Variants of a minibinder against YabA

The target was the initiation-control protein YabA from Bacillota.

Target sequence: MGQFTQAISEIEDHLGRLLDEIKSLRQYVQYLEEENIKLKRQICAVSEADTERVQKNAAKIQKEAHENLERLYLEGFHVCHLYFGEQLDGPCLFCTAFLKKD

Starting binder sequence: SLSIREQAHEEMLIYLTAKIIRIIQEIKKLRRKLFLLESEKRHERSEEKEREKERQIRETKREIRMRMRDLIEAIIELKMQ

Here is the predicted structure of the unmutated complex.
């Protein structure tokens, strides 16, 4: 068997092994990508629960503060920033606009 | 005991601070949604489903921009106190 035939055969063998390695790498990359998505979803789920808890608590605090401001207005005091803290001399459009908006 | 002005000032600070916290949580929620949508689109094989993911991505980005505007406005209001 000539030197060139053997050399060509050896090159073909190396190419075959390289192709097998590429296939293995592709499979491993696909596995890593799937694991990455799973981990991202798990992290997002934990973060979402924390976000919902903080959102709920903040919403409760905001509602209570709004109700307290509304009570102060009903007691006869401005809550708008134009006359803030001053005693009302009748209905105030700026106060009522603020209290209605939120 | 606090004067009525001091009480109103404290309640307004509490109200605005809570509003800012709520907006920040909404932005965090939208950023997570965007993150998952972009990840899912990358793996989507159906051209129809990929276009739907792209539409949802654009809408989510728009919502984030709107909440960022709301956040800036609330921060300005707080600083004016």
């Amino acid at each position: 068997m000539g030197q060139f035939t053997q050399a060509i055969s050896e090159i073909e063998d190396h190419l075959g092994r390289l192709l097998d390695e590429i296939k293995s790498l592709r499979q491993y990359v696909q596995y890593l990508e799937e694991e990455n998505i799973k981990l991202k979803r798990q992290i997002c789920a934990v973060s979402e629960a924390d976000t919902e808890r903080v959102q709920k608590n903040a919403a409760k605090i905001q509602k209570e503060a709004h109700e307290n401001l509304e009570r102060l207005y009903l007691e006869g005091f401005h809550v708008c920033h134009l006359y803030f803290g001053e005693q009302l001399d009748g209905p105030c459009l700026f106060c009522t606009a603020f209290l209605k908006k939120d | 005991s606090l004067s009525i002005r001091e009480q109103a000032h404290e309640e307004m600070l509490i109200y605005l601070t809570a509003k800012i916290i709520r907006i920040i949580q909404e932005i965090k929620k939208l950023r997570r949604k965007l993150f998952l949508l972009e990840s899912e689109k990358r793996h989507e094989r159906s051209e129809e489903k990929e276009r739907e993911k792209e539409r949802q991505i654009r809408e989510t980005k728009r919502e984030i921009r709107m909440r960022m505007r709301d956040l800036i406005e609330a921060i300005i209001e707080l600083k004016m106190q």

Every structure and binding outcome described here was computed, not measured.

1. The starting design served as the incumbent, the design to beat. The edit p.Tyr15Lys replaced a tyrosine in the binder's first helix that lay against target Gln62, His66, Phe98 and Asp102 and hydrogen-bonded to Asp102. Incorporating it was predicted to reduce affinity greatly, and the incumbent stayed. The variant could not be placed reliably on the target. A flexible, charged chain probably could not replace the broad surface of the aromatic ring.

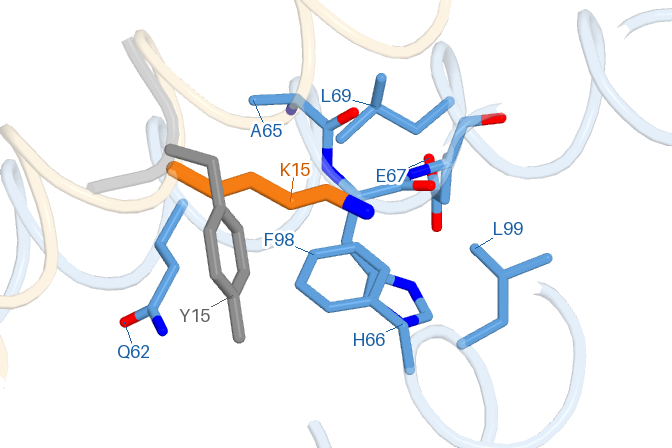
The edit p.Tyr15Lys overlaid on the earlier pose, with the old side chain gray, the new one orange and target residues, including Gln62, His66 and Phe98, blue. Here and below, any dashes link polar atoms that lie close in one sampled model; some don't hold up in repeat predictions, and the text doesn't count them.

2. The edit p.Glu11Asn changed a first-helix glutamate that hydrogen-bonded to target Asn68 and touched both Asn68 and Leu69. The resulting complex was predicted to be tighter, and this variant became the incumbent. Asn11 kept the same contacts, so they did not explain the gain. A shorter, neutral amide may have supplied the hydrogen bond without the cost of partly burying a charge.

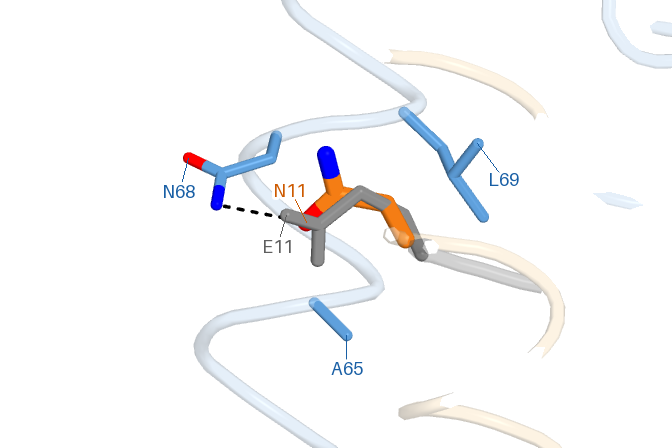
The edit p.Glu11Asn beside target Ala65, Asn68 and Leu69.

3. Late in the first helix, p.Glu40Lys reversed the charge of a residue that formed a salt bridge with target Arg41. With this edit in place, the binder was predicted to fall far short of the incumbent. No dependable binding geometry emerged. The likely cause was that attraction to the arginine had become repulsion.

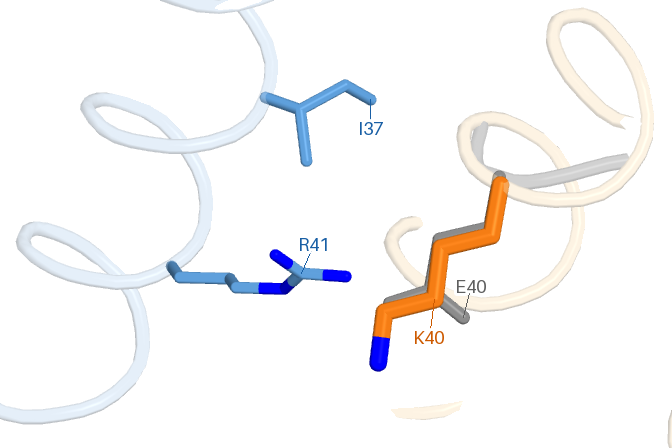
The edit p.Glu40Lys overlaid on the earlier pose, with target Ile37 and Arg41.

4. The edit p.Ala18Tyr put an aromatic ring where a first-helix alanine rested against target Gln62. When it was introduced, the prediction was much looser binding. The model gave no trustworthy arrangement of the chains. Alanine lets helices approach closely, and there was probably no room for tyrosine.

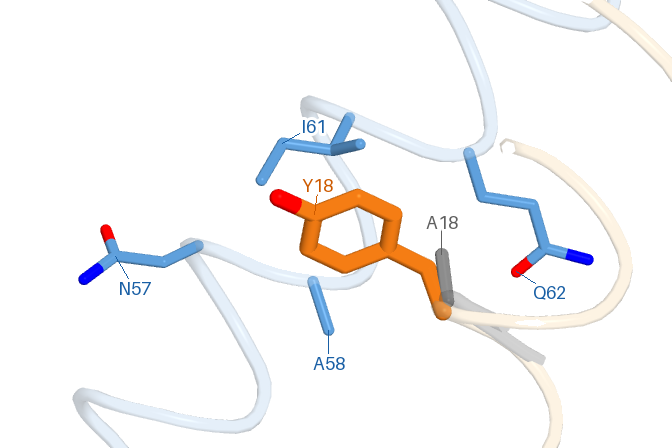
The edit p.Ala18Tyr overlaid on the earlier pose, with target Ala58, Ile61 and Gln62.

5. The edit p.Lys29Glu altered a first-helix lysine that touched target Glu48. Incorporating it was expected to lower affinity sharply. The variant's position on the target was uncertain. With target Glu48 and Glu52 nearby, an added negative charge was probably repelled where lysine had been complementary.

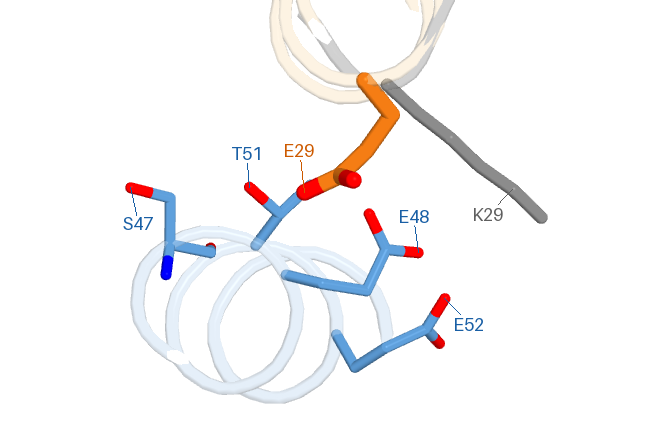
The edit p.Lys29Glu overlaid on the earlier pose, with target Glu48, Thr51 and Glu52.

6. The edit p.Tyr15Ile placed a branched aliphatic residue where the incumbent's tyrosine met target Gln62, His66 and Phe98. The complex was computed to be far weaker than the incumbent's. No new contacts could be assigned with confidence. Since isoleucine fared poorly as lysine had, the site seemed to need the reach and flat shape of the ring, beyond hydrophobicity alone.

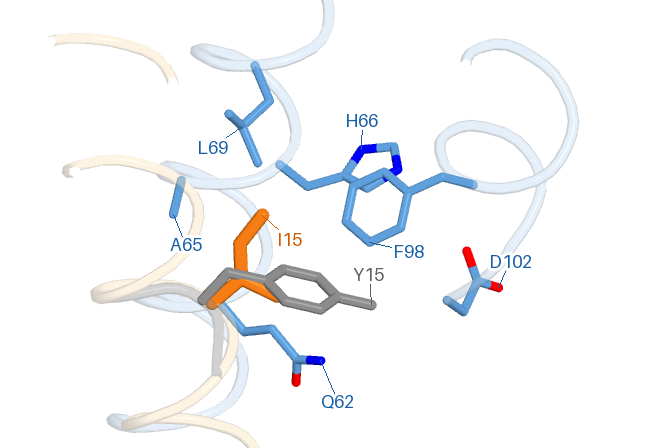
The edit p.Tyr15Ile overlaid on the earlier pose, with target Gln62, His66 and Phe98.

7. The edit p.Ala18Asn exchanged the methyl group facing target Gln62 for a polar amide side chain. With it in place, the binder underperformed the incumbent by a wide predicted margin. Its bound geometry was unresolved. Asparagine is much smaller than tyrosine, which suggested that even modest growth crowded this site.

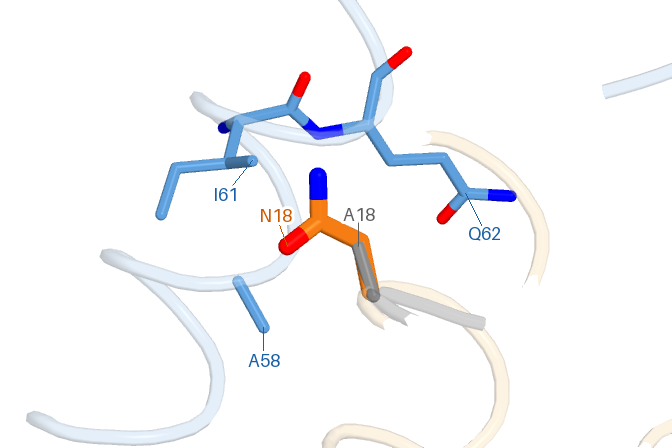
The edit p.Ala18Asn overlaid on the earlier pose, with target Ala58, Ile61 and Gln62.

8. In a binder loop, p.Arg45His replaced an arginine that only grazed target Gln30. When it was introduced, predicted binding held about steady, and the edit was not kept. His45 made no persistent contact with the target. This peripheral position apparently contributed little with either residue.

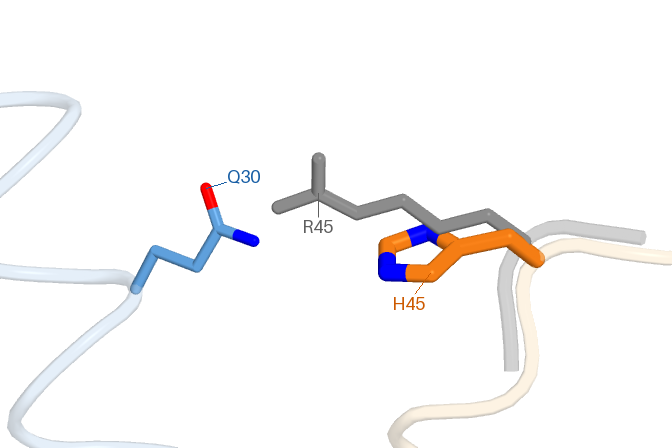
The edit p.Arg45His with target Gln30.

9. The edit p.Arg32Lys changed a first-helix arginine that lay against target Cys44, Ser47, Glu48 and Thr51, forming a salt bridge with Glu48 and a hydrogen bond with Thr51. Incorporating it was predicted to cut affinity severely. No reliable complex was obtained. Positive charge alone seemed insufficient, probably because arginine's planar guanidinium group can bridge neighboring polar partners more readily than lysine's amine.

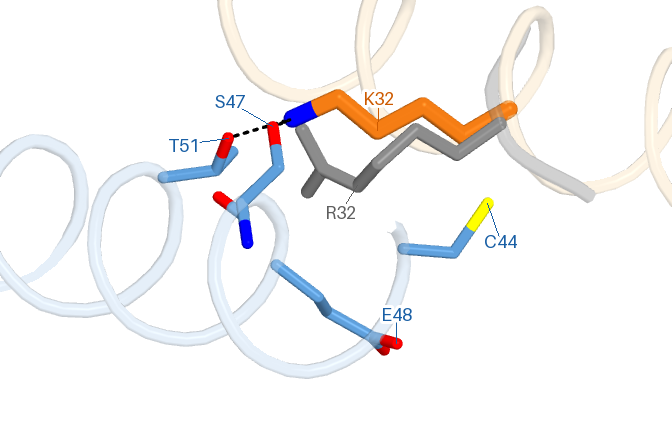
The edit p.Arg32Lys with target Cys44, Ser47, Glu48 and Thr51.

10. The edit p.Tyr15Lys was made again, now alongside binder Asn11, at the tyrosine touching target Gln62, His66 and Phe98. The complex was predicted to hold together much less tightly than the incumbent's. The binder again lacked a credible placement, suggesting that Asn11 had not relieved its dependence on the ring.

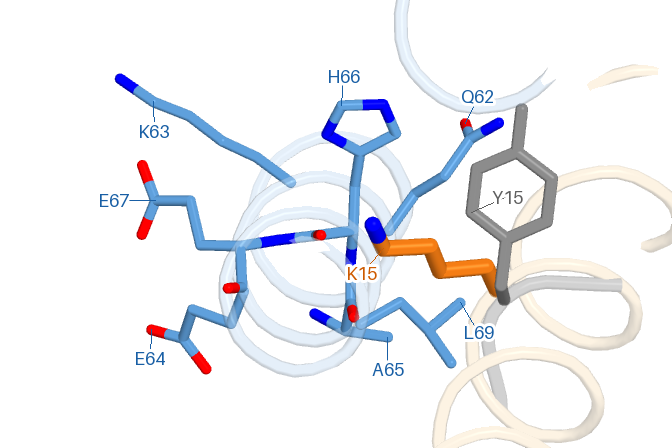
The edit p.Tyr15Lys overlaid on the earlier pose, with target Gln62, His66 and Leu69.

11. Midway along the first helix, p.Gln25Ala shortened a glutamine that contacted target Thr51, Val54 and Gln55. With this edit in place, the binder was predicted to underperform the incumbent. Ala25 reached only Gln55. Elsewhere, binder Lys29 gained contact with target Thr51, while binder Arg22 lost contact with target Gln55. The smaller residue probably left a gap that its neighbors could not fully close.

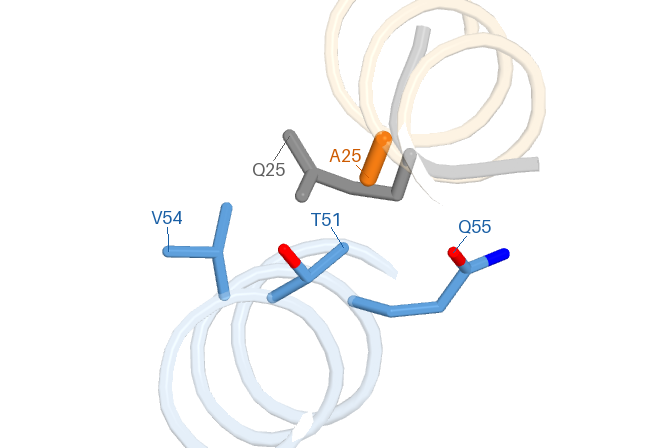
The edit p.Gln25Ala with target Thr51, Val54 and Gln55.

12. At the end of the first helix, p.His43Ser replaced a histidine resting on target Glu33 and Ile37. Its introduction left modelled binding about the same, and the incumbent was retained. Ser43 only brushed Ile37, so the histidine's contacts had probably brought little net benefit.

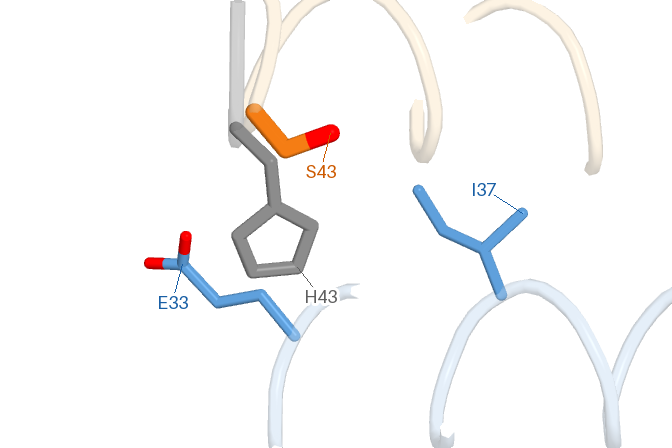
The edit p.His43Ser with target Glu33 and Ile37.

13. Near the start of the first helix, p.Ile4Thr changed an isoleucine that touched target Leu72 and Phe77. Incorporating it was predicted to reduce affinity greatly. Thr4 kept Phe77 but lost Leu72, while binder Arg32 gained a hydrogen bond to target Ser47. A hydroxyl group may have suited this hydrophobic patch poorly, although the contacts did not account for the size of the drop.

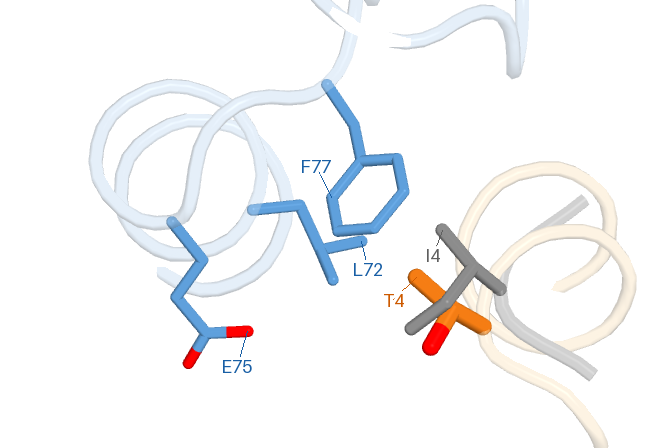
The edit p.Ile4Thr with target Leu72, Glu75 and Phe77.

14. The edit p.Ile4Pro substituted a cyclic residue for the same isoleucine against target Leu72 and Phe77. The complex was computed to be tighter, and the variant, carrying Pro4 and Asn11, became the incumbent. Like threonine, proline kept only Phe77, but here binder Gln7 took up contact with Leu72. Proline is nonpolar and is often tolerated in a helix's first turn, so it may have steadied the helix start while suiting the aromatic surface.

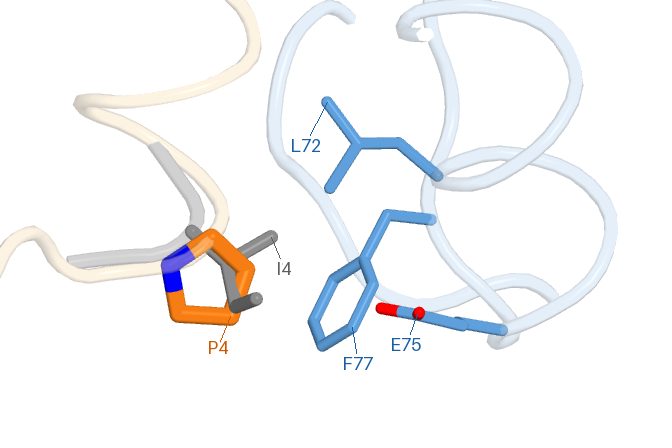
The edit p.Ile4Pro with target Leu72, Glu75 and Phe77.

15. The edit p.Ala18Leu put a larger hydrophobic residue at the binder's contact with target Gln62. With it in place, the binder was expected to trail far behind the incumbent. No convincing bound structure resulted. Because leucine is nonpolar, size was a likelier explanation than polarity for the losses at this position.

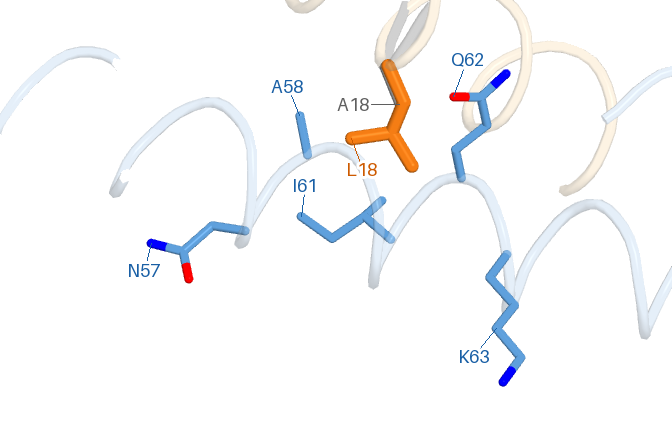
The edit p.Ala18Leu overlaid on the earlier pose, with target Ala58, Ile61 and Gln62.

16. The edit p.His43Ile replaced the histidine on target Glu33 and Ile37 with an aliphatic residue. When it was introduced, the prediction was tighter binding, and Ile43 joined Pro4 and Asn11 in the incumbent. Ile43 kept the same partners, binder Glu40 gained contact with target Ile37, and binder Lys19 no longer sat near the like-charged target Lys101. Isoleucine probably matched Ile37 better than polar histidine or serine had, though the changes elsewhere may also have helped.

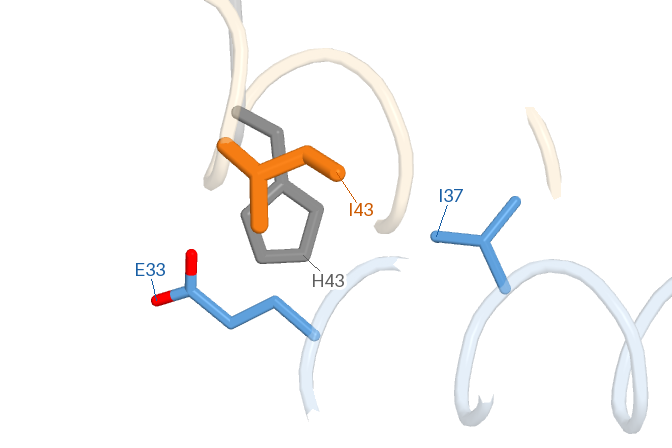
The edit p.His43Ile with target Glu33 and Ile37.

17. The edit p.Gln7Ala shortened the first-helix glutamine lying against target Leu72. Incorporating it was predicted to leave affinity essentially unaltered, and it was not carried forward. Ala7 still touched Leu72, implying that the amide group was dispensable.

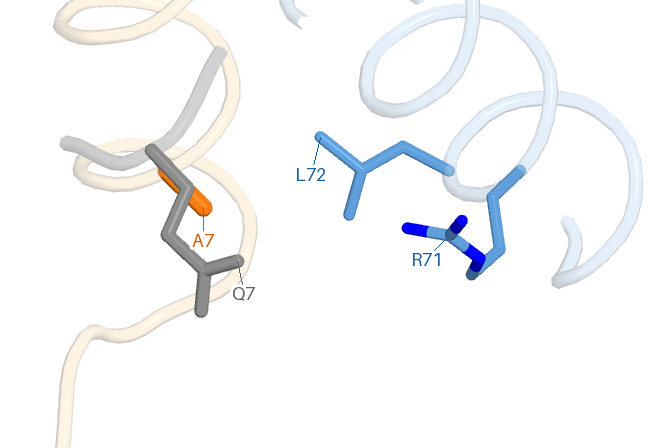
The edit p.Gln7Ala with target Arg71 and Leu72.

18. The edit p.Ala18Ile installed a beta-branched residue where alanine met target Gln62. The complex was predicted to be much weaker than the incumbent's. Its structure could not be modelled with confidence. As with tyrosine, asparagine and leucine, the added bulk probably held the helices apart.

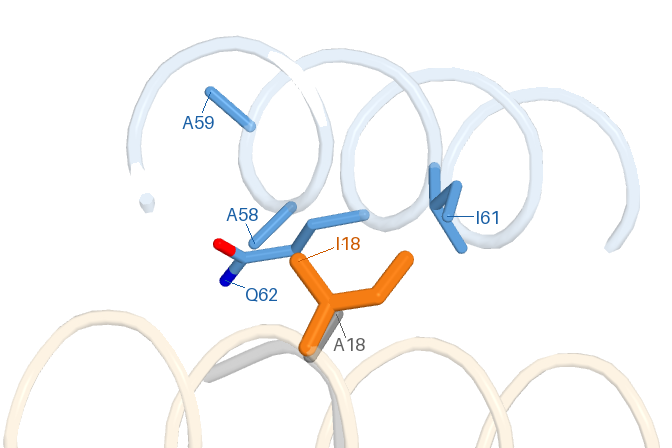
The edit p.Ala18Ile overlaid on the earlier pose, with target Ala58, Ile61 and Gln62.

19. The edit p.Gln7Val exchanged the glutamine on target Leu72 for a small branched residue. With it in place, the binder roughly matched the incumbent in predicted binding, and glutamine stayed. Val7 also touched Leu72, so this contact seemed to depend little on the kind of side chain.

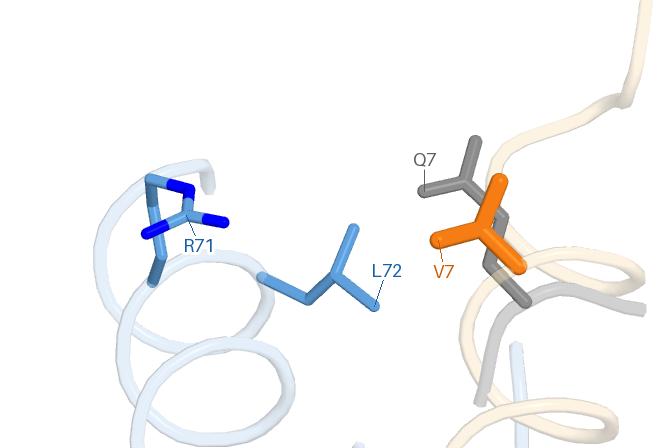
The edit p.Gln7Val with target Arg71 and Leu72.

The best design overall combined p.Ile4Pro, p.Glu11Asn and p.His43Ile. It was predicted to bind far better than the starting design, and its interface was modelled with confidence.

Final binder sequence: SLSPREQAHENMLIYLTAKIIRIIQEIKKLRRKLFLLESEKRIERSEEKEREKERQIRETKREIRMRMRDLIEAIIELKMQ

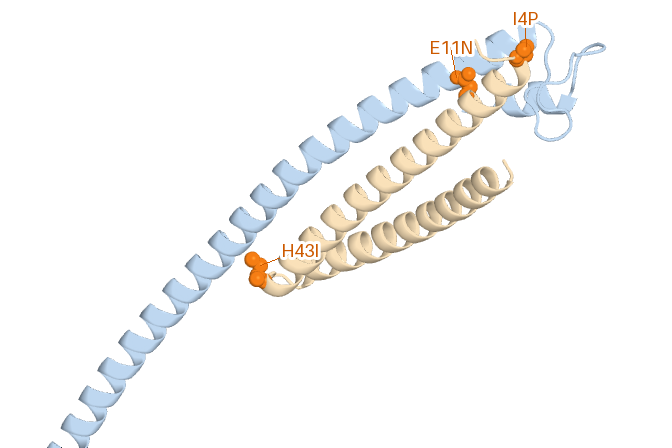
The whole final complex, with the target pale blue, the binder pale orange and side chains that differ from the start as orange spheres.

Against YabA, the predictions favored one long binder helix laid along the target's helical surface, with its start reaching the loop residues Phe77 and Phe84. At that end of the binder, they preferred proline at position 4, a neutral amide at 11 to hydrogen-bond with target Asn68, and tyrosine at 15 against target Gln62, His66 and Phe98. Binder Met12 also lay against target Leu69, Phe84 and Phe98, although it was never varied.

Farther along the binder, the predictions favored a small alanine at 18 and the longer glutamine at 25, followed by complementary charges: Lys29 and Arg32 formed salt bridges with target Glu52 and Glu48, respectively, and binder Glu40 paired with target Arg41. Hydrophobic isoleucine at binder position 43 suited target Ile37, while binder positions 7 and 45 tolerated the edits tried. The changes to avoid, by these predictions, were enlarging Ala18, removing the ring of Tyr15, reversing the charge at 29 or 40, trimming Gln25, and placing lysine at 32 or threonine at 4.